An arginine, its long charged side chain projecting from a helix, was the most distinctive residue at this site on acyl-CoA thioester hydrolase. An aspartate lay one turn before it and small nonpolar residues followed, with strands and a short loop alongside. The binder was a nanobody. Every structure and binding effect described here was computed, not measured.

Target sequence: MTFTYQVLVRWSDIDSYDHVNNVRYFDYLQEARIAFLSQLMDTTGDYFARYPCVLVSQTVDYLRPILLRHPPYDVDVWVQSVGTTSYTLGSRIVDRSGESEDVYAKAESVIVAVDGRTHAKRVLGDVERAALVQQVAAT

Starting nanobody: EVQLVESGGGQVETGGSLRLSCQASGSLPGDSVVAWFRQRPGKEREFVATIPVSGDSTTYGSSVKGRFTISRDNAKSTVYLQMNSLKPEDTAVYYCYASDPRNTSWGQGTQVTVSS

Residues are numbered sequentially along each chain, without an antibody numbering scheme. At the start, the binder's CDR3 ran along target residues Q80 to T88, while CDR1 reached the loop at G83 and T84. CDR2 faced the helix at D126, R129 and A130, and the framework residues F37 and F47 covered the target's V133. Each mutant was built from the baseline, the best design up to that point, and compared with it. Changes always refer to the binder.

The S57T+N103V mutant seemed, in the prediction, to bind less well. In CDR2, S57 had hydrogen-bonded to the target's D126, whereas threonine only rested against it and bonded through its backbone to R129. Position 103 in CDR3 just grazed the target's S81 before and after. Losing the bond to the aspartate may have mattered, but neither change was tested alone.

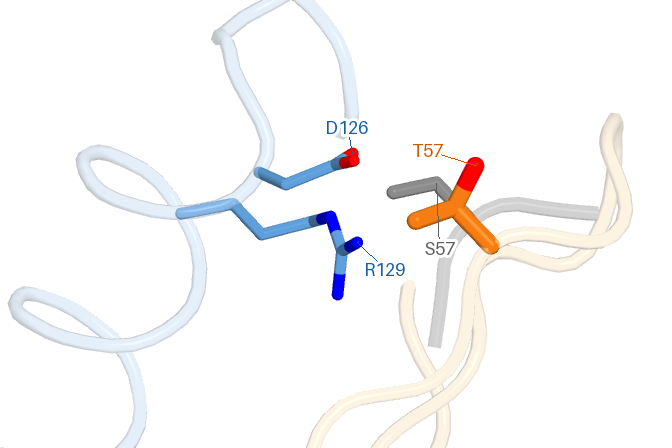
S57T beside target D126 and R129, with the old side chain in gray, the new one in orange and the target's residues in blue. Dashes in these pictures mark polar contacts in a single prediction; the discussion ignores those that don't recur across predictions.

For V33Y+D100M, the predicted effect on affinity was severely detrimental, and the binder could no longer be placed reliably. V33 in CDR1 had nestled among the target's V82, G83, T84 and R129, and the backbone of D100 in CDR3 had bonded to S81. Tyrosine may have been too large for that space, though methionine could also have been responsible.

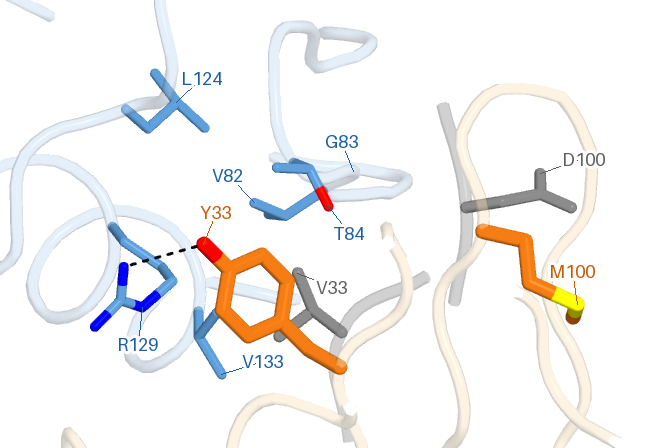
V33Y+D100M near target V82, G83, T84, L124, R129 and V133.

With the CDR3 pair P101E+T104N, predicted binding improved, and this mutant became the baseline. E101 kept proline's backbone bonds to the target's S81 and T88, and added a hydrogen bond to S86, contact with V110 and a backbone-to-backbone bond with T88. Unlike proline, glutamate has a backbone NH to donate, which plausibly suited pairing with a strand. N104 bonded to the backbone of target Q80 as threonine had. In this model, the binder's S57 also bonded to R129, and its D100 to the backbone of V82.

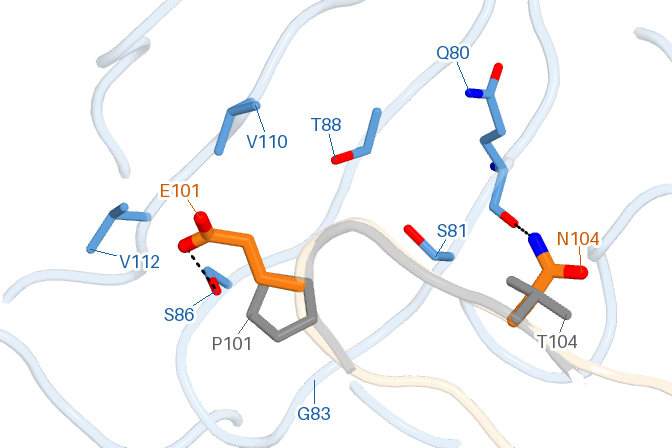
P101E+T104N with target Q80, S81, G83, S86, T88, V110 and V112.

Carrying D100L, the binder was predicted to be impaired relative to the baseline. Leucine only skimmed the target's S81 to G83, without aspartate's backbone bonds to S81 and V82. The neighboring E101 also lost its backbone pairing with target T88. Because the missing bonds belonged to the main chain, aspartate probably helped by supporting the shape of CDR3.

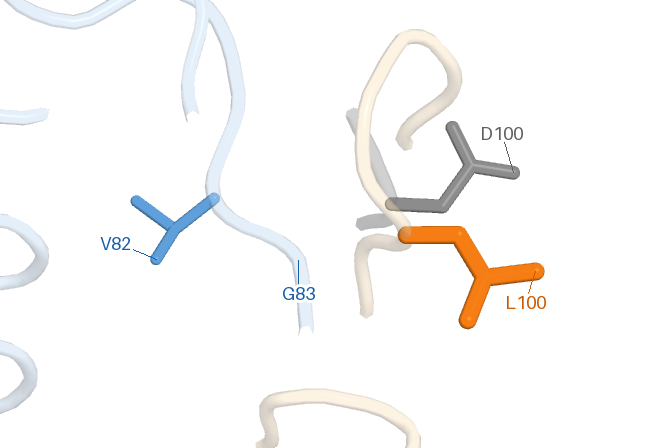
D100L next to target V82 and G83.

With S57Q+R102Q in place, the modelled binder appeared to underperform the baseline. Glutamine at 57 lost serine's hydrogen bonds to the target's D126 and R129, perhaps because it was too long to sit so near the helix. R102 in CDR3 had made only glancing contacts, and its replacement made no lasting ones.

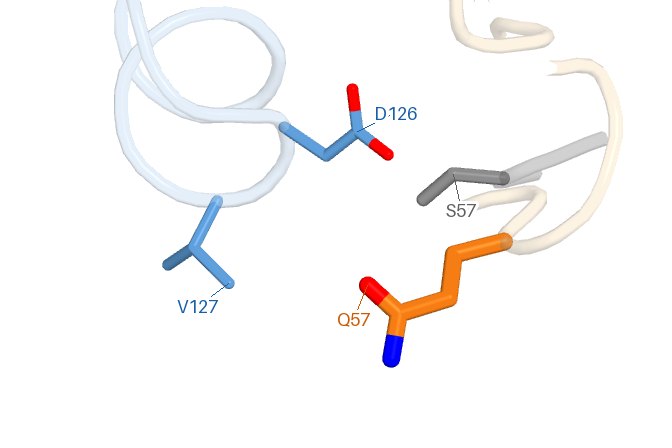
S57Q near target D126 and V127, with the old binder laid onto the new pose.

S57G+S99P left the binder far weaker in the prediction, and it settled in a different position. G57 had no persistent contact with the target. In CDR3, S99 had lain against the target's S81 and bonded to the backbone of V82, while proline lay against V82 and V133 without that bond. Proline has neither a hydroxyl nor a backbone NH, so it probably suited this strand poorly.

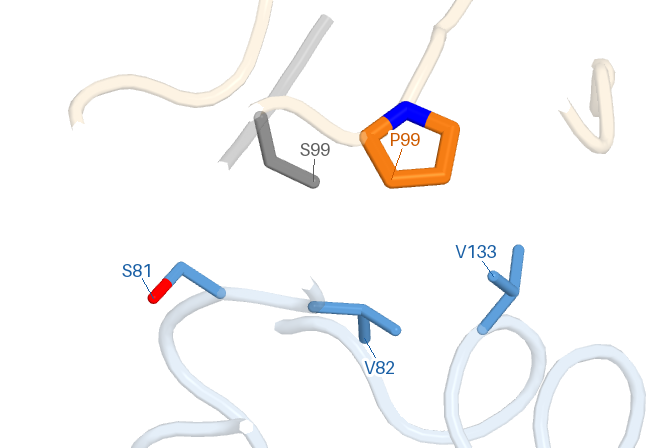
S99P with target S81, V82 and V133.

The S99V+D100N mutant seemed to hurt predicted binding badly, again displacing the binder. Valine touched the target's V82 but could not replace serine's hydrogen bond. Asparagine, although similar to aspartate in size, lost the backbone bonds to S81 and V82. Either substitution could have loosened CDR3 from the strand.

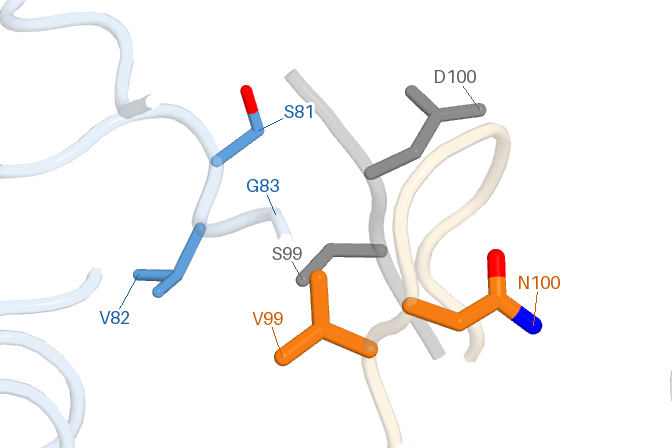
S99V+D100N alongside target S81, V82 and G83.

For D31L in CDR1, the expected effect on affinity was about nil, and the baseline stayed. D31 had paired its backbone with that of the target's T84, and leucine made no regular contact. The binder's adjacent S32, however, gained hydrogen bonds to T84 and contact with G83, which may have compensated.

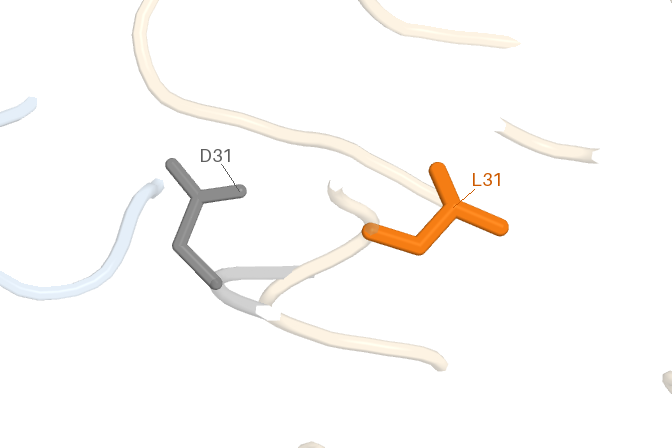
D31L, with the old binder laid onto the new pose and no target residue close enough to be drawn.

With S57N+N104E, computed binding worsened. N57 merely brushed the target's D126, giving up serine's bonds to the helix, and E104 lost the bond to the backbone of Q80. A carboxylate cannot normally donate a hydrogen bond to a backbone carbonyl, which could explain the latter loss. The binder's E101 also lost its bond to target S86.

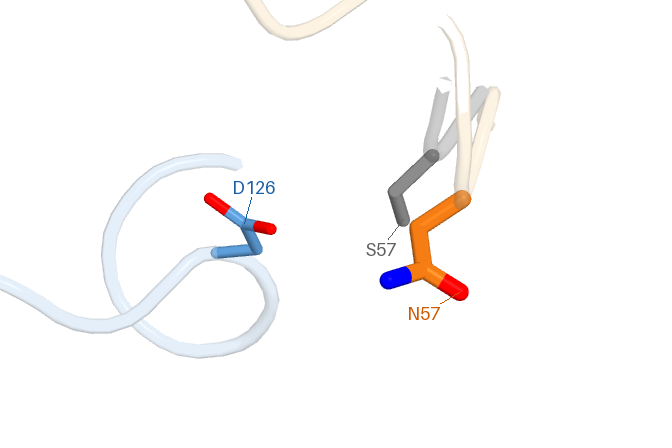
S57N beside target D126, with the old binder laid onto the new pose.

Carrying V33I+S57G, the binder was improved in predicted binding and became the new baseline. I33 lay against the target's V82, where the previous baseline's valine had met G83 and R129. G57 kept a backbone bond to R129 but none to D126, so serine's hydroxyl was dispensable here. Better nonpolar contact at 33 or a closer backbone approach at 57 could have contributed. Glycine's success in this pair also pointed to proline as the likelier problem in S57G+S99P.

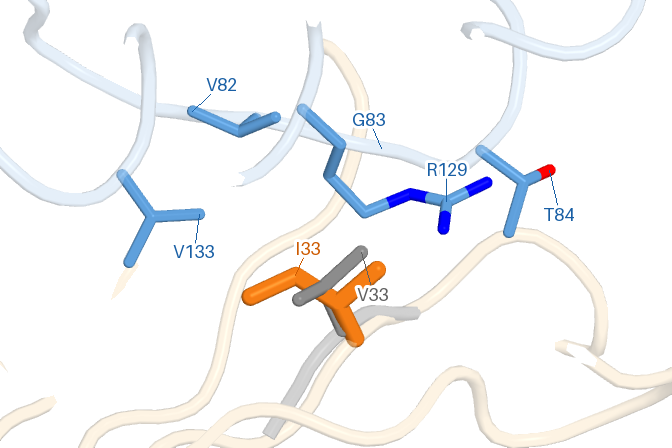
V33I among target V82, G83, T84, R129 and V133.

With G57D+D100E in place, the binder was predicted to fall far short of the baseline, and it moved on the target. D57 lost glycine's bond to R129 and brought a negative charge close to the target's D126, where repulsion would be expected. E100 kept aspartate's charge but lost its backbone bonds to S81 and V82, suggesting that charge alone was not enough.

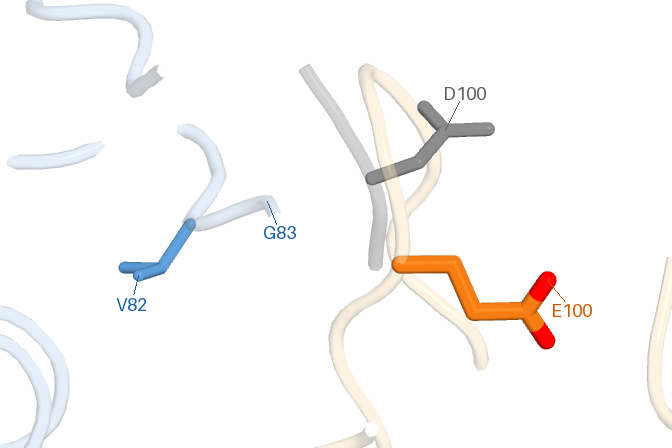
D100E near target V82 and G83.

D31A+E101M left a much poorer predicted binder, with no trustworthy model of the complex. The baseline had relied on D31 to meet the target's T84 and on E101 to meet S81, S86, T88 and V110. Methionine lacks a side-chain oxygen for bonding to S86, but the effect of alanine could not be separated from it.

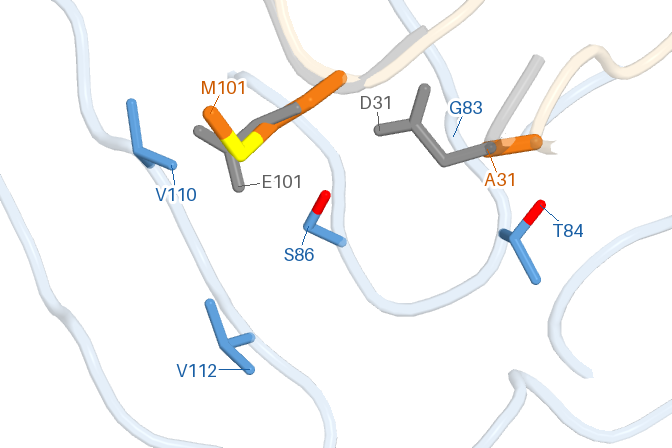
D31A+E101M with target G83, T84, S86, V110 and V112.

The G57E+S99V mutant seemed to damage predicted binding heavily, and its placement was also uncertain. It put an acid at the position facing the target's D126 and removed the serine that had bonded to V82. Both features had appeared in earlier poor mutants, so either was a plausible cause.

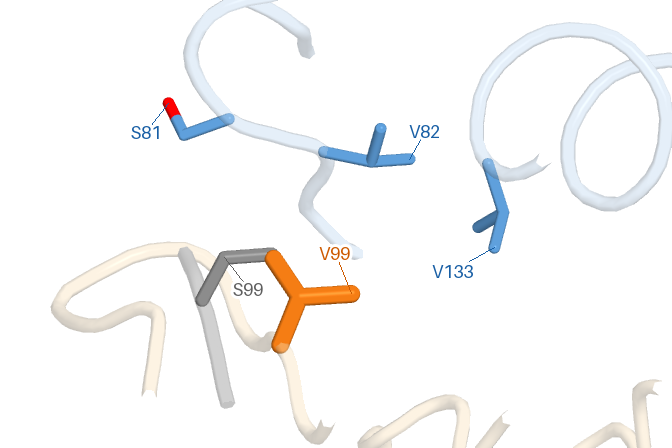
S99V near target S81, V82 and V133.

For D31E, the computed effect on affinity was strongly detrimental. Glutamate still bonded to the target's T84 through its backbone, but the backbone-to-backbone pairing was gone. Farther away, the binder's E101 lost its pairing with T88, and its W106 left V136. These differences did not clearly explain so large a drop at a position that had tolerated leucine.

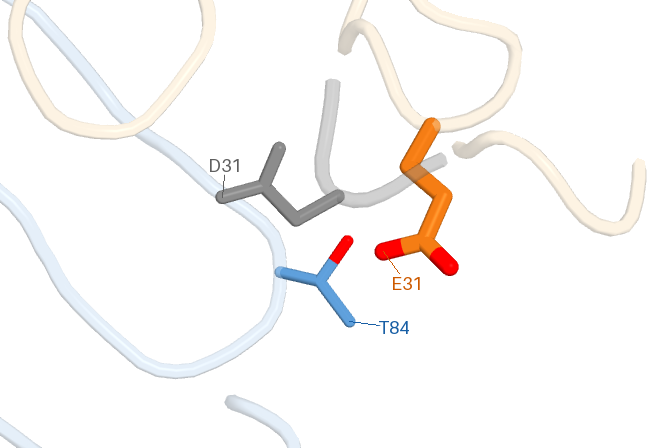
D31E beside target T84.

With A35L+D100E, predicted binding worsened sharply, and no dependable arrangement of the complex emerged. A35 in CDR1 had sat just within reach of the target's V133, and leucine may have crowded it. Yet the mutant also lacked D100, whose replacement had accompanied a decline every time.

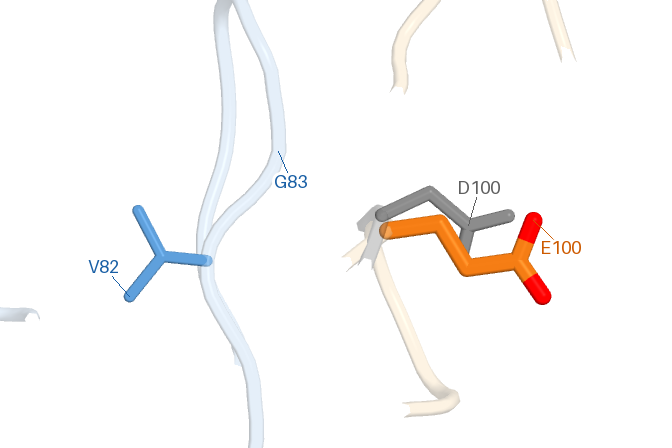
D100E with target V82 and G83.

Carrying D100H, the binder was greatly impaired in predicted binding. Histidine made only a faint contact with the target's T84, and the backbone bonds to S81 and V82 disappeared. The binder's D31 and G57 also lost their bonds to T84 and R129. As with leucine, a single change at 100 disturbed other loops, consistent with a structural role for aspartate.

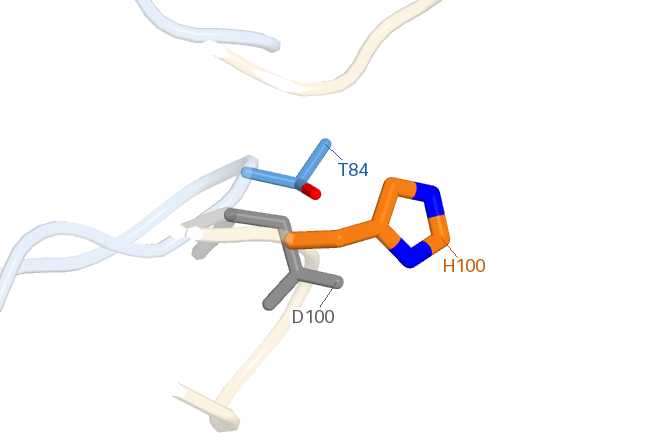
D100H near target T84, with the old binder laid onto the new pose.

With E101T+N104K in place, the modelled binder appeared to roughly match the baseline, which was retained. T101 preserved the bonds to the target's S81, S86 and T88, and touched Y87 instead of V110. K104 kept the bond to the backbone of Q80 and also lay against that residue. Hydrogen bonding therefore seemed more important than a particular charge at these positions.

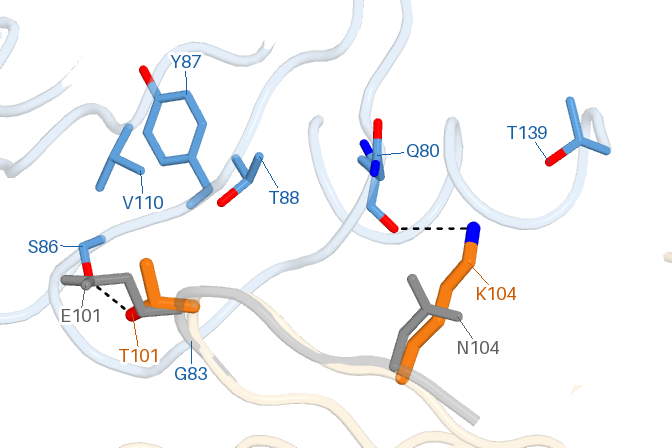
E101T+N104K with target Q80, G83, S86, Y87, T88, V110 and T139.

G55L left the binder stronger in the prediction and was kept. Glycine at this CDR2 position had made no sustained contact, whereas leucine reached the target's T84 and V123. Covering the threonine's methyl group and the nonpolar valine probably supplied the gain, which came even though the binder's W106 lost contact with V136.

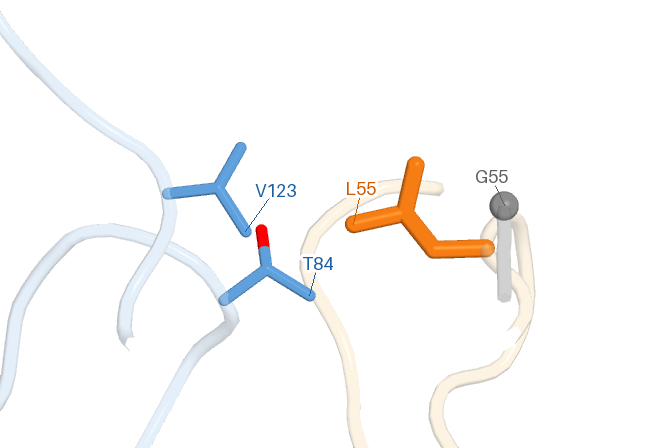
G55L with target T84 and V123.

That mutant, V33I+G55L+S57G+P101E+T104N relative to the start, was the best overall. It was predicted to bind far better than the starting nanobody, and its interface was modelled with confidence.

Final nanobody: EVQLVESGGGQVETGGSLRLSCQASGSLPGDSIVAWFRQRPGKEREFVATIPVSLDGTTYGSSVKGRFTISRDNAKSTVYLQMNSLKPEDTAVYYCYASDERNNSWGQGTQVTVSS

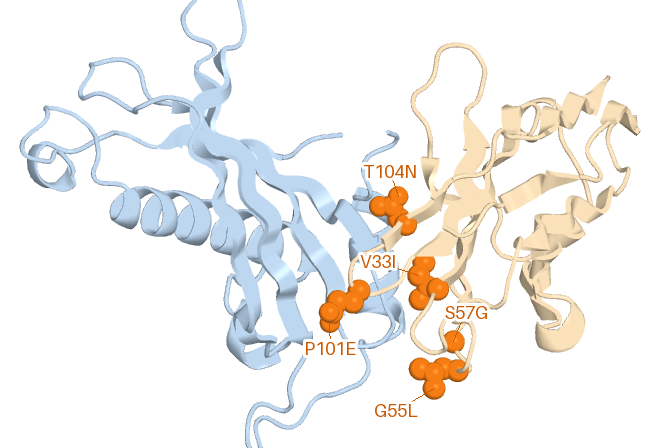
The final complex, with the target in pale blue, the binder in pale orange and the side chains that differ from the start as orange spheres.

The predictions favored a binder whose CDR3 hydrogen-bonded along the target's Q80 to V82 and S86 to T88. That meant serine at 99, aspartate at 100, a polar residue with a free backbone NH at 101 (glutamate or threonine), and a hydrogen-bond donor at 104, such as asparagine or lysine. They also favored medium-sized aliphatic side chains, with I33 against target V82 and L55 against T84 and V123. Position 57 did best when very small, with glycine's backbone bonded to R129. The binder's D31 met the backbone of T84, while its aromatic F37, F47 and Y97, which were never varied, covered V133, Q134 and V136.

The clearest things to avoid, by these predictions, were any of the tested replacements for D100 and glutamate at 31. Larger or acidic residues at 57, proline or valine at 99, tyrosine at 33, leucine at 35, methionine at 101 and glutamate at 104 were also suspect, although each was tested only alongside another change.